Reading antibody substitutions against PriB

The target is replication restart protein PriB: MGFNNLVSLAALIEKVFPIRYTPAGISVLDIILKHESWQKENGQQCFVQLEIPARILGRQAEEWQYRQGVYVHVEGFLAQKSRRSLMPMLRIQNIKEYKG

The starting antibody Fv, numbered sequentially along its heavy (H:) and light (L:) chains, is: VH: EVQLVESGGGLVQPGGSLRLSCAASGFTLRNYNMNWVRQAPGKGLEWVGEILLKLLGSTTHYAESVKGRFTISRDDSKNSLYLQMNSLKTEDTAVYYCARDEHDYSGGKDRFLGFAPWGQGTTVTVSS VL: DIVMTQTPLSLSVTPGQPASISCKSSQSLLDVNGSNLLNWVLQKPGQSPQRLIYEASKRSSGVPDRFSGSGSGTDFTLKISRVEAEDVGVYYCMQYDEDPTFGQGTKLEIK

The two are predicted to dock like this:
Amino acid sequence: MGFNNLVSLAALIEKVFPIRYTPAGISVLDIILKHESWQKENGQQCFVQLEIPARILGRQAEEWQYRQGVYVHVEGFLAQKSRRSLMPMLRIQNIKEYKG
Amino acid sequence: EVQLVESGGGLVQPGGSLRLSCAASGFTLRNYNMNWVRQAPGKGLEWVGEILLKLLGSTTHYAESVKGRFTISRDDSKNSLYLQMNSLKTEDTAVYYCARDEHDYSGGKDRFLGFAPWGQGTTVTVSS
Amino acid sequence: DIVMTQTPLSLSVTPGQPASISCKSSQSLLDVNGSNLLNWVLQKPGQSPQRLIYEASKRSSGVPDRFSGSGSGTDFTLKISRVEAEDVGVYYCMQYDEDPTFGQGTKLEIK
């Protein structure tokens, strides 16, 4: 199936967990992203807040492991946190420092 | 009070079939992943399989030892869980428990807390 | 499958004395929320299993504070500060990260 699954988000790296490794030696970095913004919904200004778990694999995981407190722009896709959970996790494909 | 009560156990010959039931009370089964766990005489606990909650598609997963022979189903309108056991072997002799998977969604997080509650168990004996 | 290894498999304790049970997993049980996906389960003689501890260290409702769980990642411990007669039974650790698996069990007896 070739269905789209793309999320673009500006957020704060609110928390960084210790870097881990898969059995195959792939670096895994789990983080919590916090997003706050004003959005227009049905003609009204809404202040929105979002905290979402996210995961970075590979060389980017190593690059970003000490960057708690940095504002970022991320692109990635949503997946279940686990097969038993309704909660999403953002699987990050691209991350860079946010400049506005 | 949250309770699980299993029934349907009994004596069956190898190659036979048996259907176990688990009646839930004090909570809405539709909102929970459910599990079957068994315990052979004098042995430890062994997970048999799970059925996920309806919003997750009621998808099932099984331990390798029972895959292809056992089927878990649920009837959320009756608040009941079932285990259909086919092609039974003497190794399937055990007390069978149903168990509820517990999650805590408070604080906007999804925390897995393991199994609570467990049922009282129903005994299956597979013997010539 | 994640293999759970318990030690000891049997424990005989004088009433009022402490007890300690070890559980080791073949891979880390720490999830993205920082929680360890581990239960301690007690099966008293003639009874069904009951959850004592969740997230490696948190007591289930109604569990006395003499029970405490500790550890993270792959190494976990259940301690009973002062064993009482009602604590007799078989203790299992269980992981619930993937397909749940149990340790072999530790039988606690009063001597």

Every structure and binding change here is a computational prediction rather than a measurement.

Problem: Would H:S58->G, H:F112->I and L:P100->S together be a gain or a loss for binding to PriB?

Solution: A predicted loss, so the starting design remains the current lead. H:F112 lies against target R84 and S85, L:P100 grazes R84, and H:S58 has no regular partner. The mutant cannot be placed reliably, which leaves the cause open.

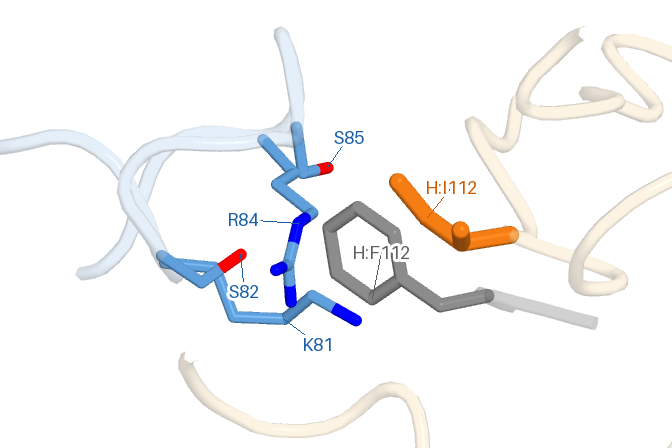
H:F112->I is shown with the old side chain gray, the new one orange, and target K81, S82, R84 and S85 blue. Dashes in these pictures mark polar contacts in a single prediction; a bond that most other predictions lack is treated as absent in the text.

Problem: Is the H:H103->E mutant an improvement over the current lead?

Solution: No, it is a predicted step backward. The histidine in CDR-H3 only brushes target R84. Glutamate might seem a natural partner for arginine, but no dependable complex emerges to support that pairing.

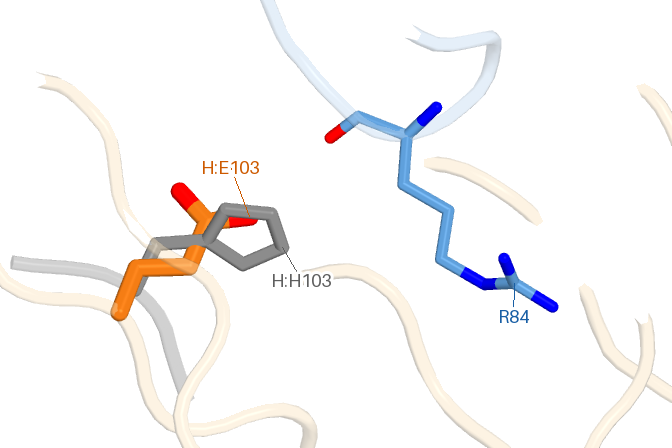
H:H103->E is shown beside target R84.

Problem: What is the net effect on binding of H:N33->Y with H:F112->S?

Solution: A computed net loss. In the lead, H:N33 hydrogen-bonds to the backbone of target R84, which H:F112 also touches. Disturbing both may unsettle this site, though the mutant's placement is too uncertain to tell.

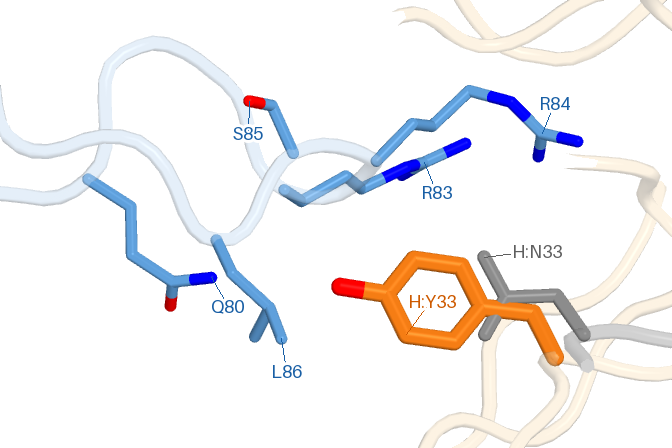
H:N33->Y appears with target Q80 and R83 through L86.

Problem: Might H:L55->M, H:D110->S and L:N33->E be expected to make binding poorer?

Solution: Yes, poorer binding is expected. H:D110 hydrogen-bonds to target S85 and, through its backbone, K81. H:L55 meets target L86, while L:N33 skims F17 and K81. Without a trustworthy mutant structure, we cannot say which contacts survive.

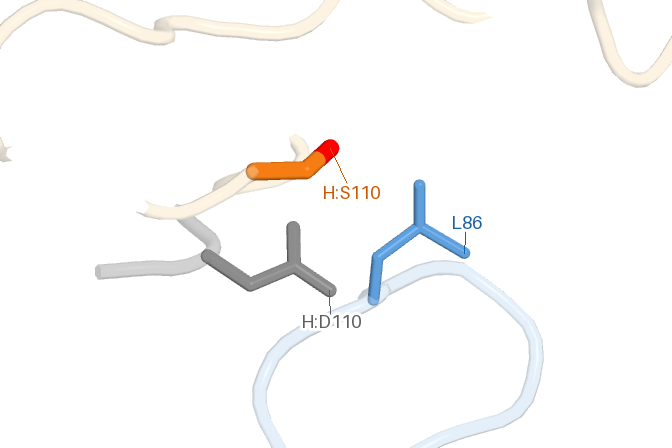
H:D110->S appears near target L86, with the old binder laid onto the new pose.

Problem: Would H:D101->I with L:E98->Y be a gain or a loss?

Solution: A predicted gain, and both substitutions are kept. H:I101 rests against target R84, which the aspartate hardly reached. L:Y98 retains its backbone hydrogen bond to R84 and adds a hydrogen bond to target R20. CDR-L1 gains contacts with target F17, Y21 and K81, while H:D110 loses its bond to K81. The broader light-chain grip may explain the gain.

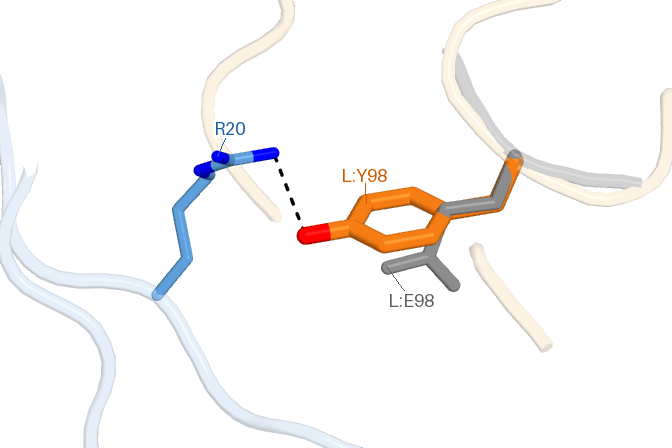
L:E98->Y appears near target R20, with the old binder laid onto the new pose.

Problem: Is the mutant with H:N33->L, H:F112->L and L:P100->I an improvement over the current lead?

Solution: Yes, a modelled improvement, and all three carry forward. Both leucines sit against target R84, as their predecessors did, and L:I100 remains marginal there. Contacts lapse between H:112 and target S85, H:I101 and R84, and L:N33 and K81. The contacts do not explain the gain, though leucine may suit arginine's hydrocarbon stem.

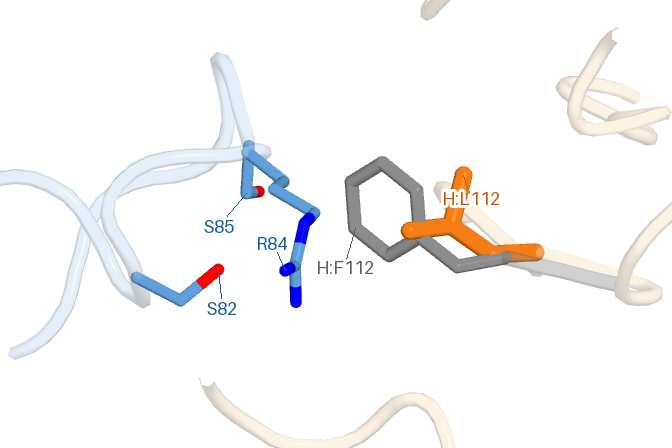
H:F112->L is shown with target S82, R84 and S85.

Problem: What is the net effect of H:L33->W with L:V32->L?

Solution: A large predicted loss. Both larger residues keep their partners: target R84 for H:W33, and F17, D30, P53 and K81 for L:L32. Although L:D99 gains a salt bridge to R84, H:L112 leaves that residue and L:Q27 releases target R20 and Y21. The added bulk may displace other contacts.

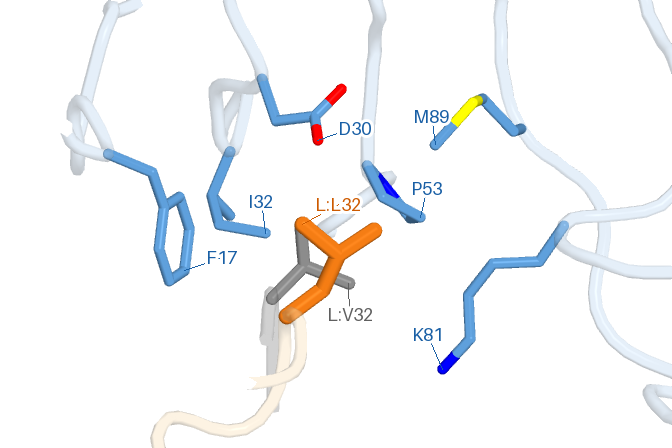
L:V32->L is shown among target F17, D30, P53 and K81.

Problem: Might the mutant with H:D110->Y, L:Q27->Y and L:Y98->L bind more poorly?

Solution: Yes, much poorer binding is expected. H:Y110 still touches target S85 and M87 but lacks aspartate's salt bridge to K81 and hydrogen bond to S85. L:Y27 hydrogen-bonds to target R20 instead of Y21, L:L98 keeps its backbone bond to R84, and L:D97 loses its salt bridge to R20. The lost polar pairings plausibly contribute.

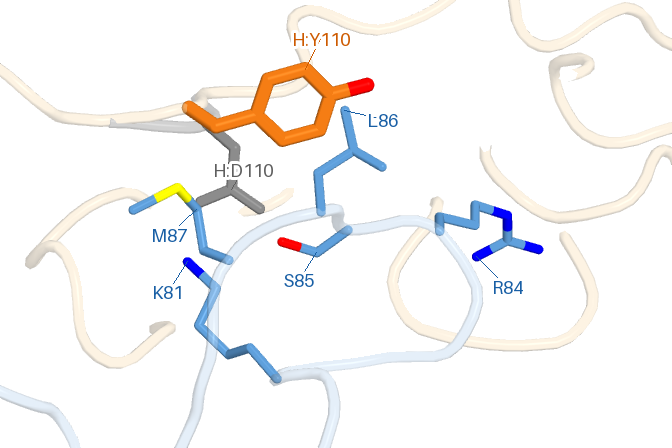
H:D110->Y appears with target K81, S85 and M87.

Problem: Would H:L33->S be a gain or a loss?

Solution: A computed loss. Leucine leans on target R84, whereas serine finds no lasting partner. CDR-L1 also sheds contacts with target F17, P18 and R20, despite gains elsewhere. This single substitution suggests that H:33 needs enough nonpolar reach to meet the arginine.

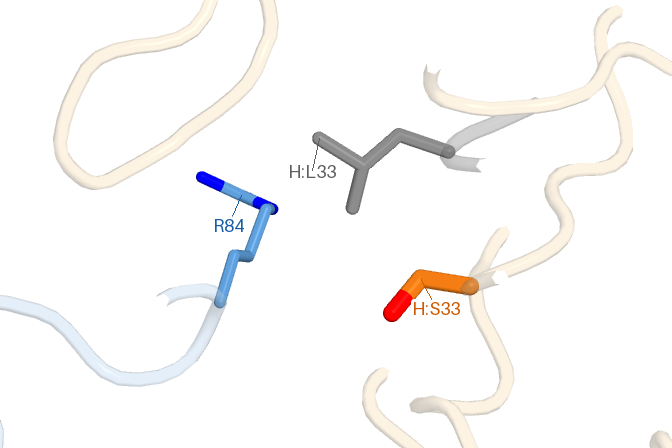
H:L33->S is shown beside target R84.

Problem: Is L:V32->I with L:I100->S an improvement over the current lead?

Solution: No, it is a large predicted step backward. L:V32 nestles among target F17, D30, P53 and K81, while L:I100 only grazes R84. The mutant has no credible docking, so contacts cannot apportion the damage.

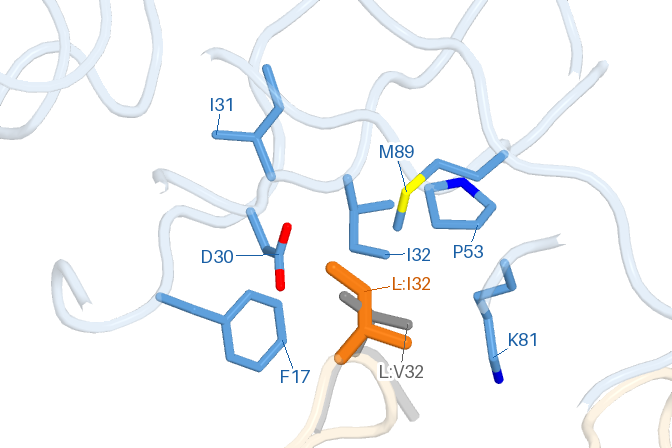
L:V32->I appears among target F17, D30, P53 and K81.

Problem: What is the net effect of H:L56->W, L:Q27->M and L:L30->D?

Solution: A large net loss in modelled binding. H:W56 adds target Q80 to its contacts with R84 through L86. However, L:M27 loses glutamine's hydrogen bond to the target Y21 backbone, and L:D30 sets a charge against nonpolar F17. L:D97 also loses its bonds to target R20 and R84. These light-chain costs may outweigh the added contact.

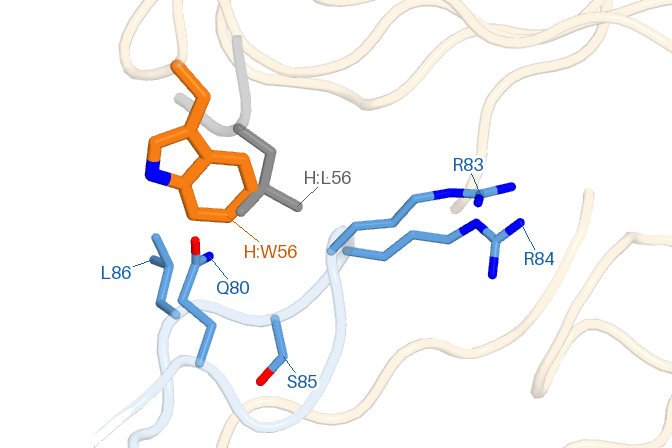
H:L56->W is shown with target Q80 and R83 through L86.

Problem: Might H:L113->F, L:V32->I and L:Y98->E make binding poorer?

Solution: Yes, poorer binding is expected. H:113 stays clear of the target, L:I32 additionally reaches target I31 and I32, and L:E98 keeps the backbone bond to R84. Meanwhile L:Q27 and L:S28 lose their hold on target P18, R20 and Y21, which may matter more than the new contacts.

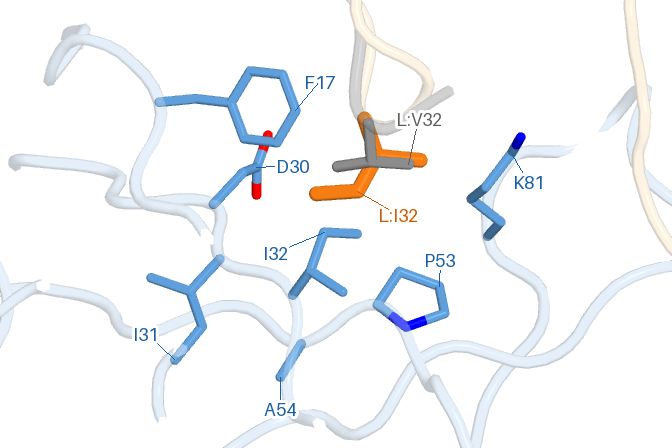
L:V32->I appears with target F17, D30, I31, I32 and P53.

Problem: Would H:L112->E with L:V32->W be a gain or a loss?

Solution: A large predicted loss, with no reliable bound arrangement. Glutamate replaces a nonpolar neighbor of target R84, and tryptophan may overfill valine's place by target F17 and P53. Neither explanation is tested alone.

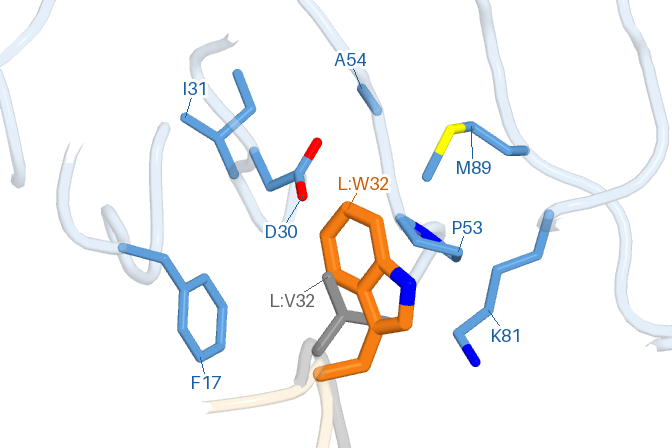
L:V32->W is shown among target F17, D30, P53 and K81.

Problem: Is H:L56->S with L:L30->W an improvement over the current lead?

Solution: No, it is a slight computed step backward. H:S56 only skims the target loop where leucine covered R84 through L86. L:W30 keeps target F17 and adds P18, perhaps compensating in part.

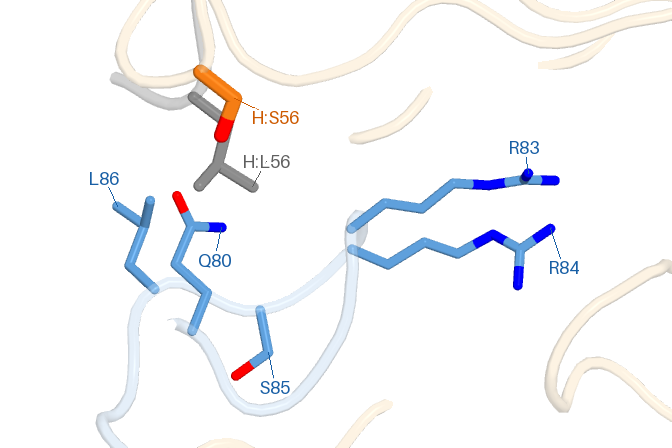
H:L56->S appears with target Q80 and R83 through L86.

Problem: What is the net effect of H:L113->F with L:V32->I?

Solution: A slight predicted loss. H:F113 again has no regular partner, and L:I32 adds target I32 to valine's contacts, so the contacts offer no clear cause. The earlier mutant that also carried L:Y98->E fared worse, suggesting that tyrosine is preferable to glutamate there.

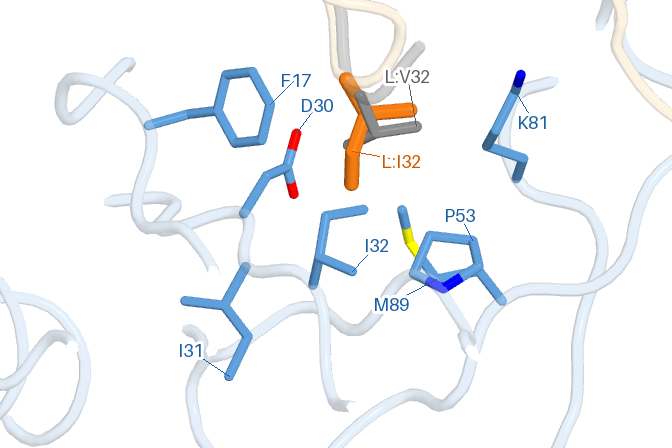
L:V32->I is shown with target F17, D30, I32, P53 and K81.

Problem: Might the H:L53->M mutant be expected to bind more poorly?

Solution: No, it is predicted to bind better and becomes the current lead. Neither side chain at this CDR-H2 position consistently touches PriB. Elsewhere, L:Q27 settles against target Y21 and L:Y98 against P23, so the benefit may be indirect.

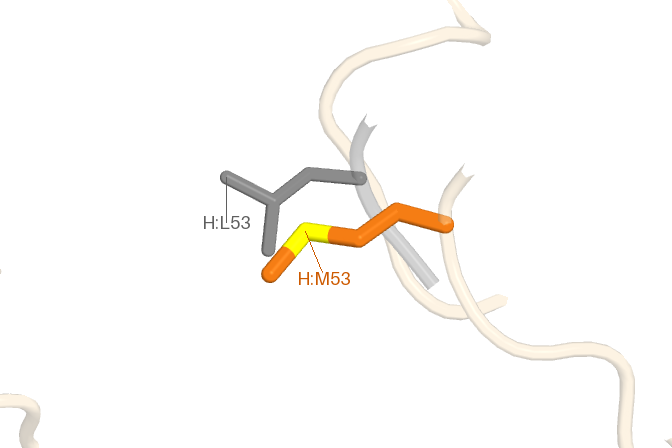
H:L53->M is shown with no target residue close enough to draw.

Problem: Would H:N31->D with L:N33->D be a gain or a loss?

Solution: A predicted gain, and both are kept. Neither aspartate holds a lasting contact, though L:N33 had brushed target K81. H:L52 now meets target R83, and H:D110 trades its K81 salt bridge for a hydrogen bond to the target L86 backbone. Extra negative charge may suit this basic surface, but direct contacts do not establish that.

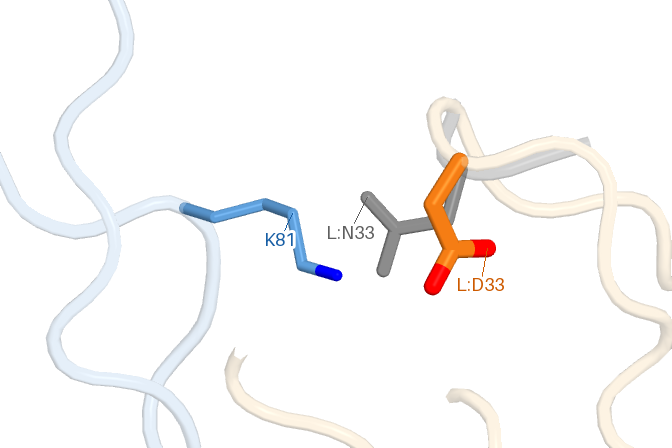
L:N33->D is shown near target K81.

This lead is the best design overall, predicted to bind far better than the start: VH: EVQLVESGGGLVQPGGSLRLSCAASGFTLRDYLMNWVRQAPGKGLEWVGEILMKLLGSTTHYAESVKGRFTISRDDSKNSLYLQMNSLKTEDTAVYYCARIEHDYSGGKDRLLGFAPWGQGTTVTVSS VL: DIVMTQTPLSLSVTPGQPASISCKSSQSLLDVDGSNLLNWVLQKPGQSPQRLIYEASKRSSGVPDRFSGSGSGTDFTLKISRVEAEDVGVYYCMQYDYDITFGQGTKLEIK

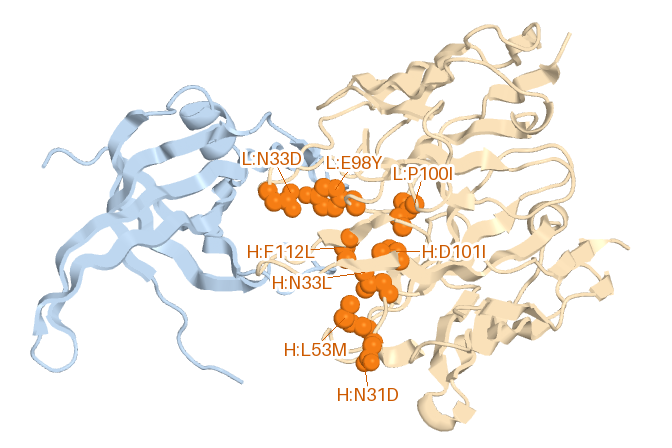
The final complex shows the target in pale blue and the binder in pale orange, with side chains that differ from the start as orange spheres.

The design carries H:N31->D, H:N33->L, H:L53->M, H:D101->I, H:F112->L, L:N33->D, L:E98->Y and L:P100->I, and its interface is modelled with confidence.

The predictions favor surrounding the target loop from R83 to M87 with both acids and nonpolar side chains. H:E50 pairs with target R83 and R84, and L:D99 with R83. Leucines at H:33, H:52, H:55, H:56 and H:112 cover those arginines and target L86. H:D110 hydrogen-bonds to target S85 and L86, while the backbone of L:96 through L:98 holds R84.

On the neighboring surface, they favor a compact valine at L:32 against target F17, D30 and P53, a nonpolar L:30 against F17, glutamine at L:27 for the Y21 backbone, and tyrosine at L:98 against P23. Aspartates at L:31 and L:97 pair with target K81 and R20, respectively.

The predictions disfavor serine at H:33 and glutamate at H:103, so an acid near an arginine is no automatic benefit. With less certainty, because the substitutions came in groups, they also argue against enlarging L:V32, placing aromatics at H:33, making H:112 polar, or giving up H:D110 and L:Q27.